A helical binder at this site has to fit against strands and loops in which greasy side chains alternate with polar groups, and any polar group it buries needs a new partner in place of water. The target is an AraC-type arabinose-binding/dimerisation domain-containing protein from a marine sediment metagenome. All structures and changes in binding described here are computed, and none has been measured.

Target sequence: MGLYRKRPVMVEAEQFWPEKRPWPKPVACCCICQQTTYNVTTIHGQLTLVVPGDWIIVEPDGIHAYPCKPDIFEATYEAAEAAKPAEKPKGWRA

Starting minibinder, 76 residues: SRYDEYYRRIENAKSKEEAFSIFREFLLSNGVSEKEIRKARRMQEEQARRLGPSEKKQLKLLKQMHKQIIEAFRNN

The starting binder works mainly through its third and fourth helices. Its F23, A40 and I69 gather around target I32, while its L61, Q64, M65 and Q68 lie against target L47. Binder Q47 hydrogen-bonds to target N39, and binder R50 to the target backbone at K25 and V27. Each candidate is made from the reference, meaning the best design so far, and judged against it.

For K35R/K56A, the model predicts improved binding. Neither position, in helices 3 and 4 respectively, holds a steady target contact before or after. Elsewhere, binder N76 settles against target Q35, while binder M43 loses its packing on target C29 and binder R50 its bond to target K25. These shifts do not clearly explain the gain, and neither swap can be credited alone. The pair becomes the reference.

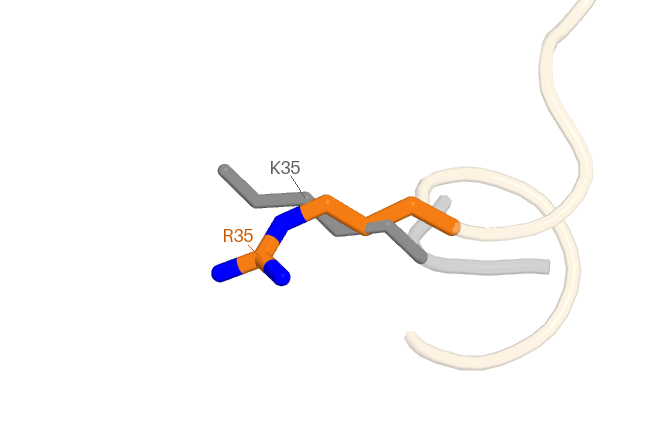
K35R, with no target residue near enough to draw; close-ups show the old side chain in gray, the new one in orange and target residues in blue. In every panel, a dashed line is a polar contact in that particular model; a bond that most other predictions lack is treated as absent in the text.

As a result of Q68F, predicted affinity is lost. The helix 4 glutamine packs against target L47 and L49 and hydrogen-bonds to the L47 backbone. Phenylalanine keeps the packing and adds target T48, but cannot form the bond, and binder Q64 also loses its bond to target G45. The extra surface apparently does not repay the polar losses, so Q68 stays.

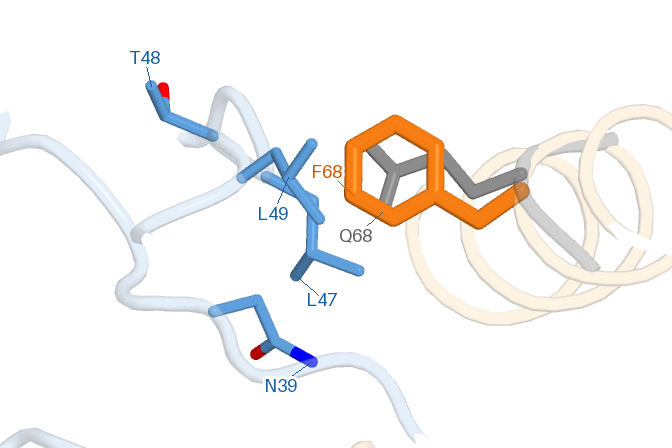
Q68F beside target N39, L47, T48 and L49.

The computed binding call for Q47S/Q64W is a large loss. In the reference, Q47 on helix 3 hydrogen-bonds to target N39, and Q64 on helix 4 to the target backbone at G45 and L47. Serine is probably too short to reach, and tryptophan lacks the amide's paired donor and acceptor. The model cannot place this candidate reliably, either swap could be responsible, and both are dropped.

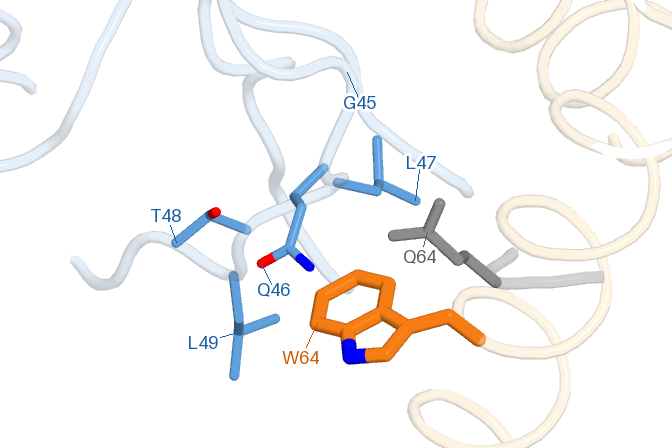
Q64W beside target G45, Q46, L47, T48 and L49.

If you make A40V, predicted binding goes down sharply. This helix 3 alanine sits against target I32, and with valine no dependable complex emerges. The likely reason is a fit too close for a branched side chain, although valine is also less comfortable in a helix. Alanine is retained.

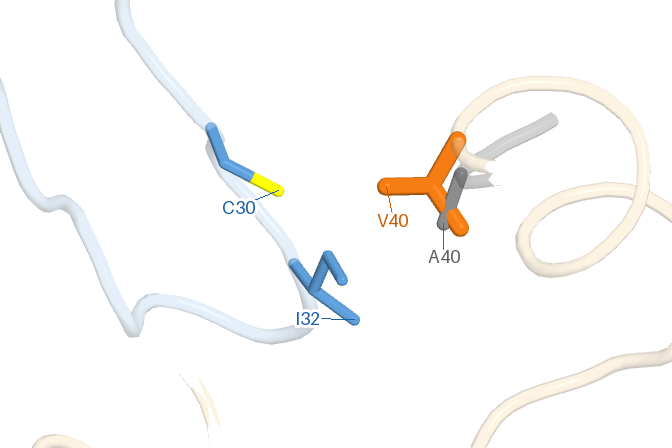
A40V near target C30 and I32.

Model output for Q44D is severely impaired binding. The helix 3 glutamine only grazes target I32, and the aspartate version has no trustworthy placement. So light a contact explains little, though a charge beside a hydrophobic patch may be costly to shield from water. The reference stands.

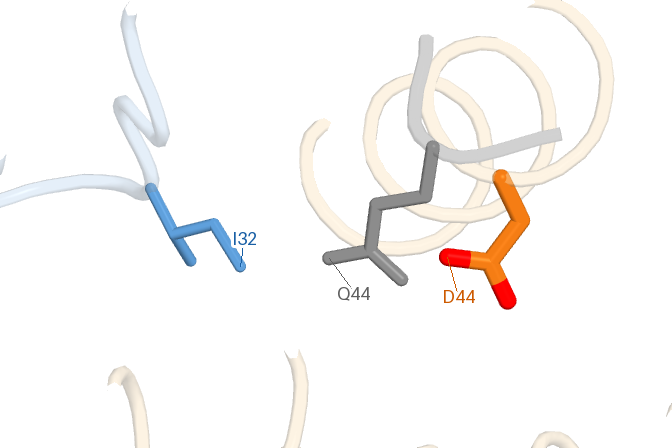
Q44D near target I32, with the variant laid onto the earlier design's pose.

With L51Y, much of the predicted affinity is lost. The helix 3 leucine rests on target T41 and I63, whereas tyrosine leaves the binding geometry uncertain. Its larger ring or its hydroxyl could be the obstacle, and this candidate cannot tell them apart. It is set aside.

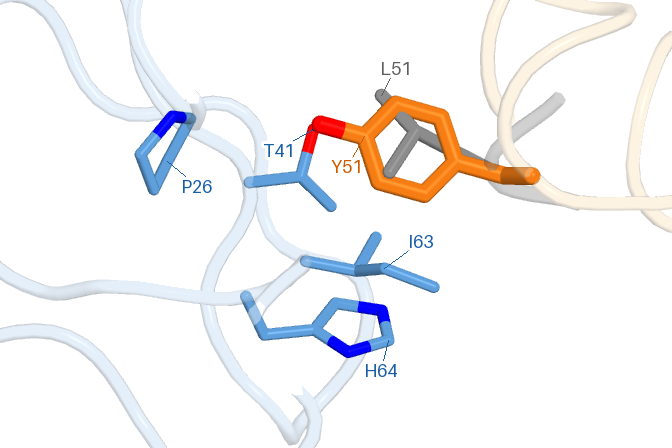
L51Y among target P26, T41, I63 and H64.

For L51F, the computed call is a gain. Phenylalanine keeps the contacts with target T41 and I63, reaches target P26, and hydrogen-bonds through its own backbone to target H64. Binder R50 regains target K25 and binder L61 packs on target T41, although binder L27 and V32 slip off target I32 and binder F73 off target Q35. Since a ring fits here, tyrosine's problem is probably its hydroxyl. F51 joins the reference.

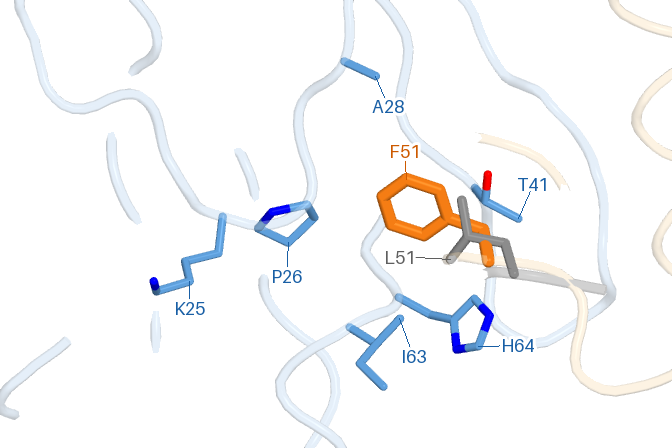
L51F among target K25, P26, A28, T41, I63 and H64.

Make L61P, and predicted binding falls steeply. The leucine packs against target T41 from helix 4, and the proline version cannot be positioned with confidence. Proline shortens the side chain and removes a backbone hydrogen-bond donor, so it plausibly distorts the helix as well as losing the contact. L61 stays.

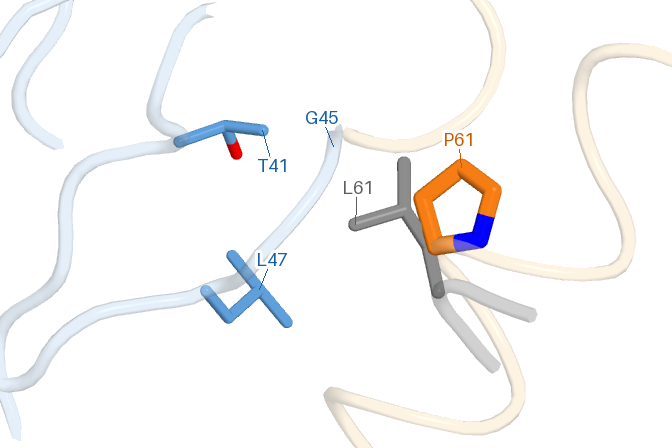
L61P near target T41, G45 and L47.

The model returns greatly impaired binding for F23R/L27E/R50S/F73Y. In the reference, helix 2 residues F23 and L27 meet target I32, the latter only faintly, while binder R50 bonds to the target K25 backbone and binder F73 packs on target C33. The swaps put charges by a greasy patch, shorten a donor and add a hydroxyl. No reliable complex results, the blame cannot be divided, and none is kept.

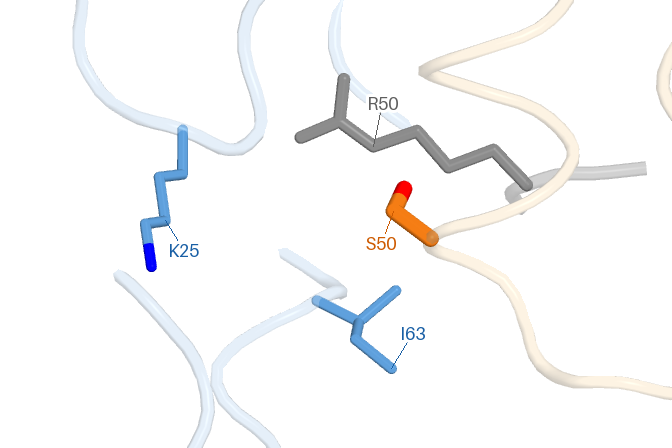
R50S near target K25 and I63.

As a result of A72H, modelled affinity drops heavily. This helix 4 alanine just brushes target Q35, and histidine leaves the model unsure where the binder sits. Crowding by the ring is a possible cause, but the contacts do not establish it. The reference keeps A72.

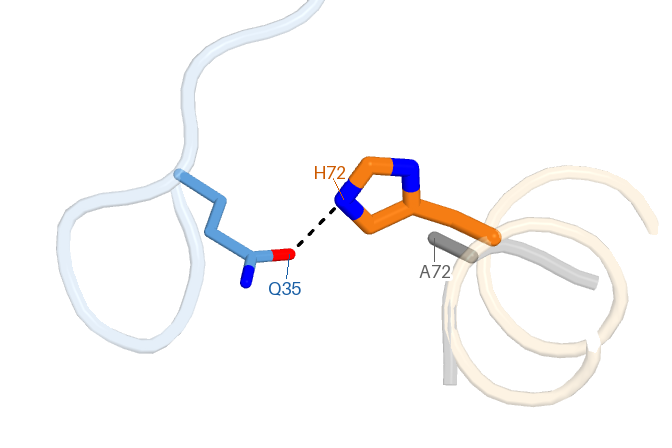
A72H next to target Q35.

The predicted call for E45L is a gain. Neither glutamate nor leucine at this helix 3 position touches the target steadily, and the contact that appears is elsewhere, between binder F73 and target I32. The effect seems indirect, perhaps through a steadier helix or the removal of a charge. L45 is carried forward.

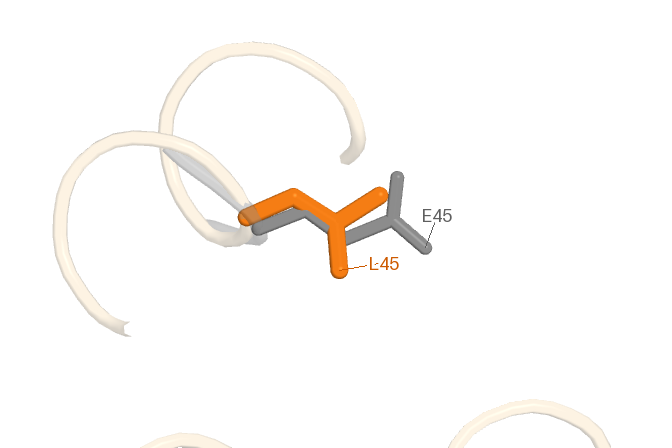
E45L, with no target residue near enough to draw.

If you make A40K/F51L/A72K/F73Y, expected binding goes far down. Long, charged lysines replace the alanines facing target I32 and Q35, binder position 51 gives up the ring that reaches target P26, and binder F73, now on target I32, acquires a hydroxyl. With no credible bound arrangement, the result is consistent with crowding at the alanines but isolates nothing. All are discarded.

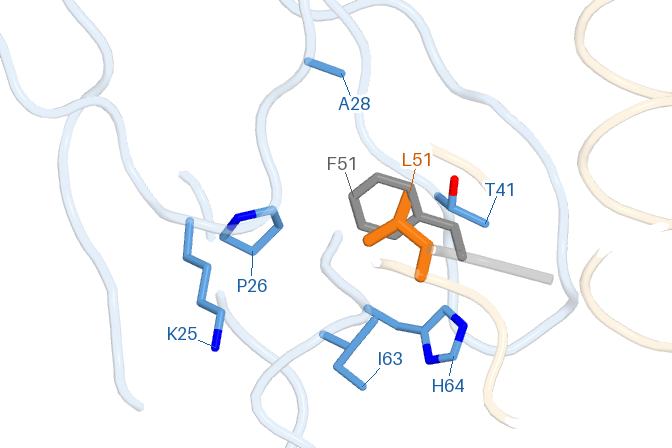
F51L among target K25, P26, A28, T41, I63 and H64.

Model output for Q68W is impaired binding. Tryptophan spreads beyond target L47 and L49 to T37, N39 and T48, yet the bond to the L47 backbone disappears and binder F73 leaves target I32. As with phenylalanine, broader packing seems a poor trade for that hydrogen bond. Glutamine remains.

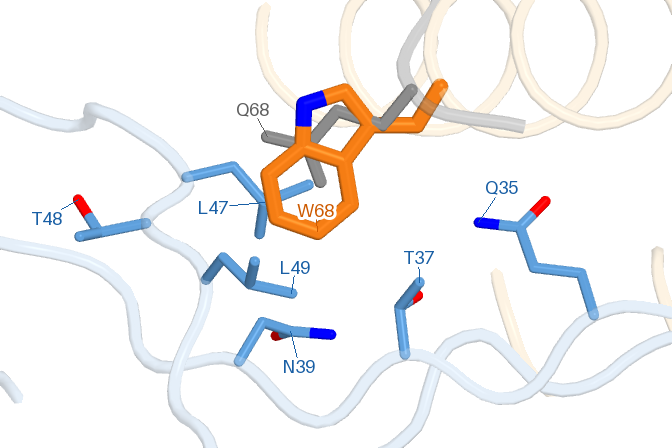
Q68W against target Q35, T37, N39, L47, T48 and L49.

With A19L/R35K/L45E/Q47H, predicted affinity is lost. Binder positions 19, 35 and 45 have no steady target contact in either form. Binder Q47 packs on target A28 and bonds to target N39, whereas histidine only skims these and target T41 and L47. The missing bond is a plausible cause, but the candidate also undoes the favorable E45L, so the cost cannot be assigned. The reference is unchanged.

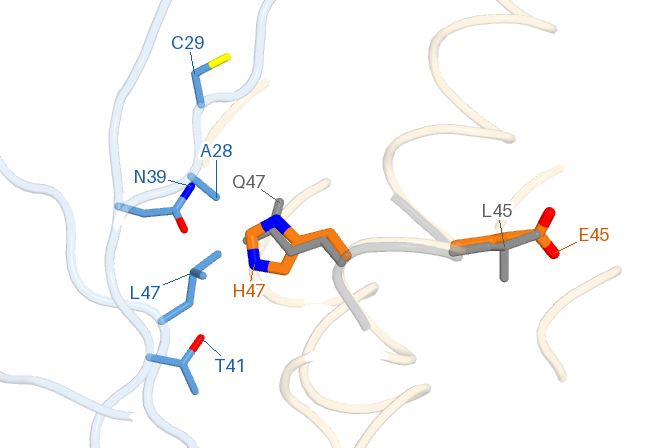
Q47H and L45E, with target A28, C29, N39, T41 and L47.

For R50Y, the computed call is a large loss. Arginine reaches from helix 3 to hydrogen-bond with the target K25 backbone. Tyrosine lies against target I63 instead, and binder F73 loses its packing on target I32. A long, flexible donor appears to suit this loop better than a ring, and R50 is kept.

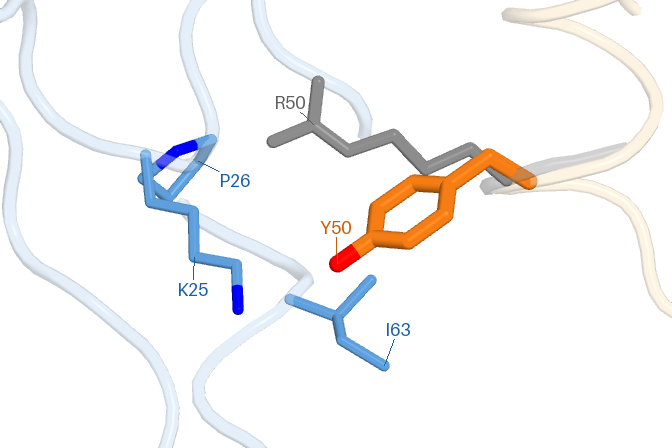
R50Y near target K25, P26 and I63.

Make Y7K/E17D/K39R/K67G, and predicted binding goes up. Binder positions 7, 17 and 67, in helices 1, 2 and 4, have no steady target contact before or after. On helix 3, arginine 39 forms a hydrogen bond to the target C31 backbone that lysine does not, possibly thanks to its longer reach. That is the visible change, though its share of the gain is untested. All four enter the reference.

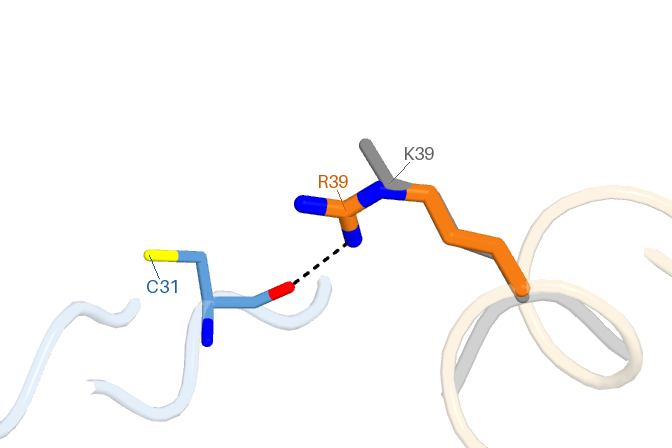
K39R beside target C31.

The model predicts badly impaired binding for K60M. The helix 4 lysine barely reaches target H44, and methionine barely reaches target G45. The larger changes are nearby: binder F51 loses target P26 and its bond to target H64, and binder L61 loses target T41, against a gain of binder F73 on target Q35. The lysine may help seat this end of the interface, so it stays.

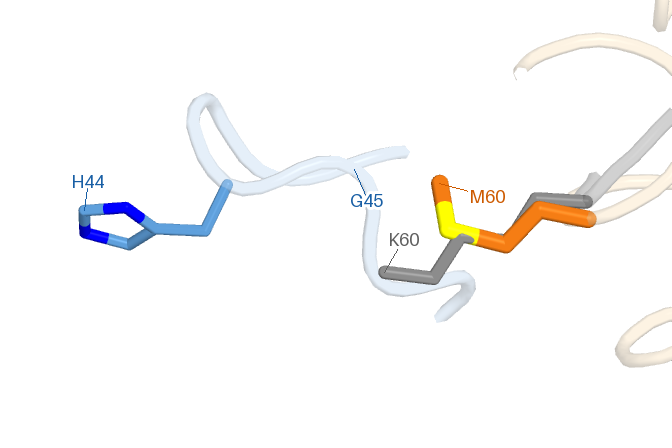
K60M near target H44 and G45.

As a result of M43E, predicted affinity is neither clearly gained nor lost. The helix 3 methionine has only a glancing contact with target C29, and glutamate has no steady one. There seems to be little at stake here, and the reference keeps methionine.

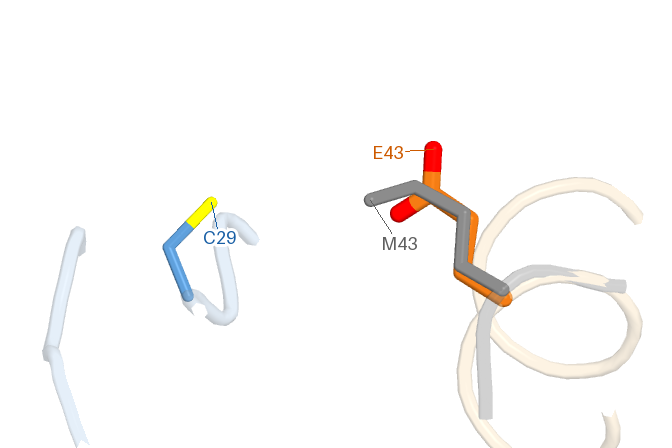
M43E near target C29.

The computed call for F23W/R39L/Q64V/N76H is a large loss. Binder F23 and N76 lightly touch target I32 and Q35, respectively. Binder R39 bonds to target C31, and binder Q64 to target G45, Q46 and L47, bonds that leucine and valine side chains cannot make. Their removal is a reasonable suspect, but the swaps come together and the complex is too uncertain to inspect. None is adopted.

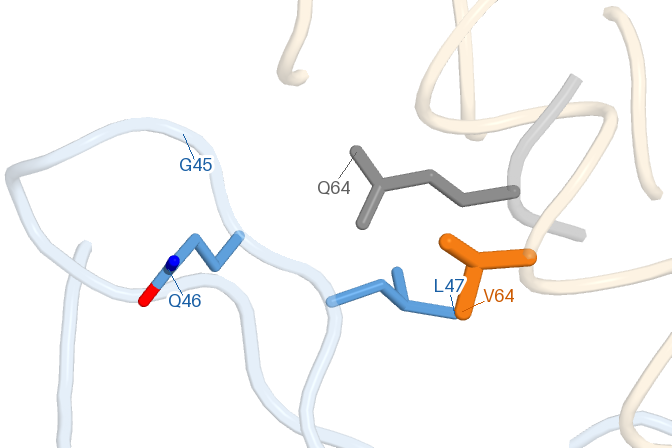
Q64V beside target G45, Q46 and L47.

The best design overall carries Y7K/E17D/K35R/K39R/E45L/L51F/K56A/K67G. It is predicted to bind far better than the starting design, with a confidently modelled interface.

Final sequence: SRYDEYKRRIENAKSKDEAFSIFREFLLSNGVSEREIRRARRMQLEQARRFGPSEAKQLKLLKQMHGQIIEAFRNN

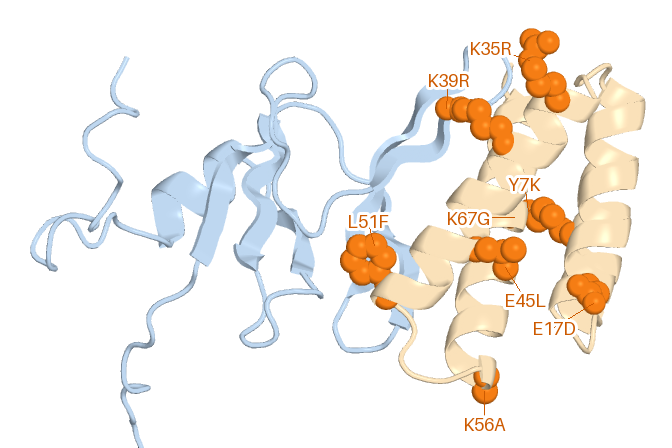
The whole final complex, with the target in pale blue, the binder in pale orange and side chains that differ from the start as orange spheres.

For this target, the predictions favor close hydrophobic packing bordered by hydrogen bonds, many of them to the target backbone. Target I32 and C33 are covered by binder V32, E36, A40, I69 and F73, with position 40 best kept small. Target L47 is covered by binder L61 and M65, together with the glutamines at 64 and 68, whose amides also bond to the target backbone. Binder position 51 does best with phenylalanine against target P26, T41 and I63. Long polar side chains complete the interface: binder R39 to target C31, binder Q47 to target N39, and binder R50 to target K25. The support for R39, Q47 and Q64 comes from their contacts and from combined swaps only.

The predictions disfavor trading the hydrogen bonds of binder Q68 or R50 for aromatic packing, adding a hydroxyl to the ring at 51, enlarging A40 or A72, and placing aspartate at 44 or proline at 61. Light contact is no guarantee of freedom, since binder position 43 tolerates glutamate while position 60 does much better with lysine than with methionine. Even away from the target the choice can matter, as with the modelled preference for leucine over glutamate at binder position 45.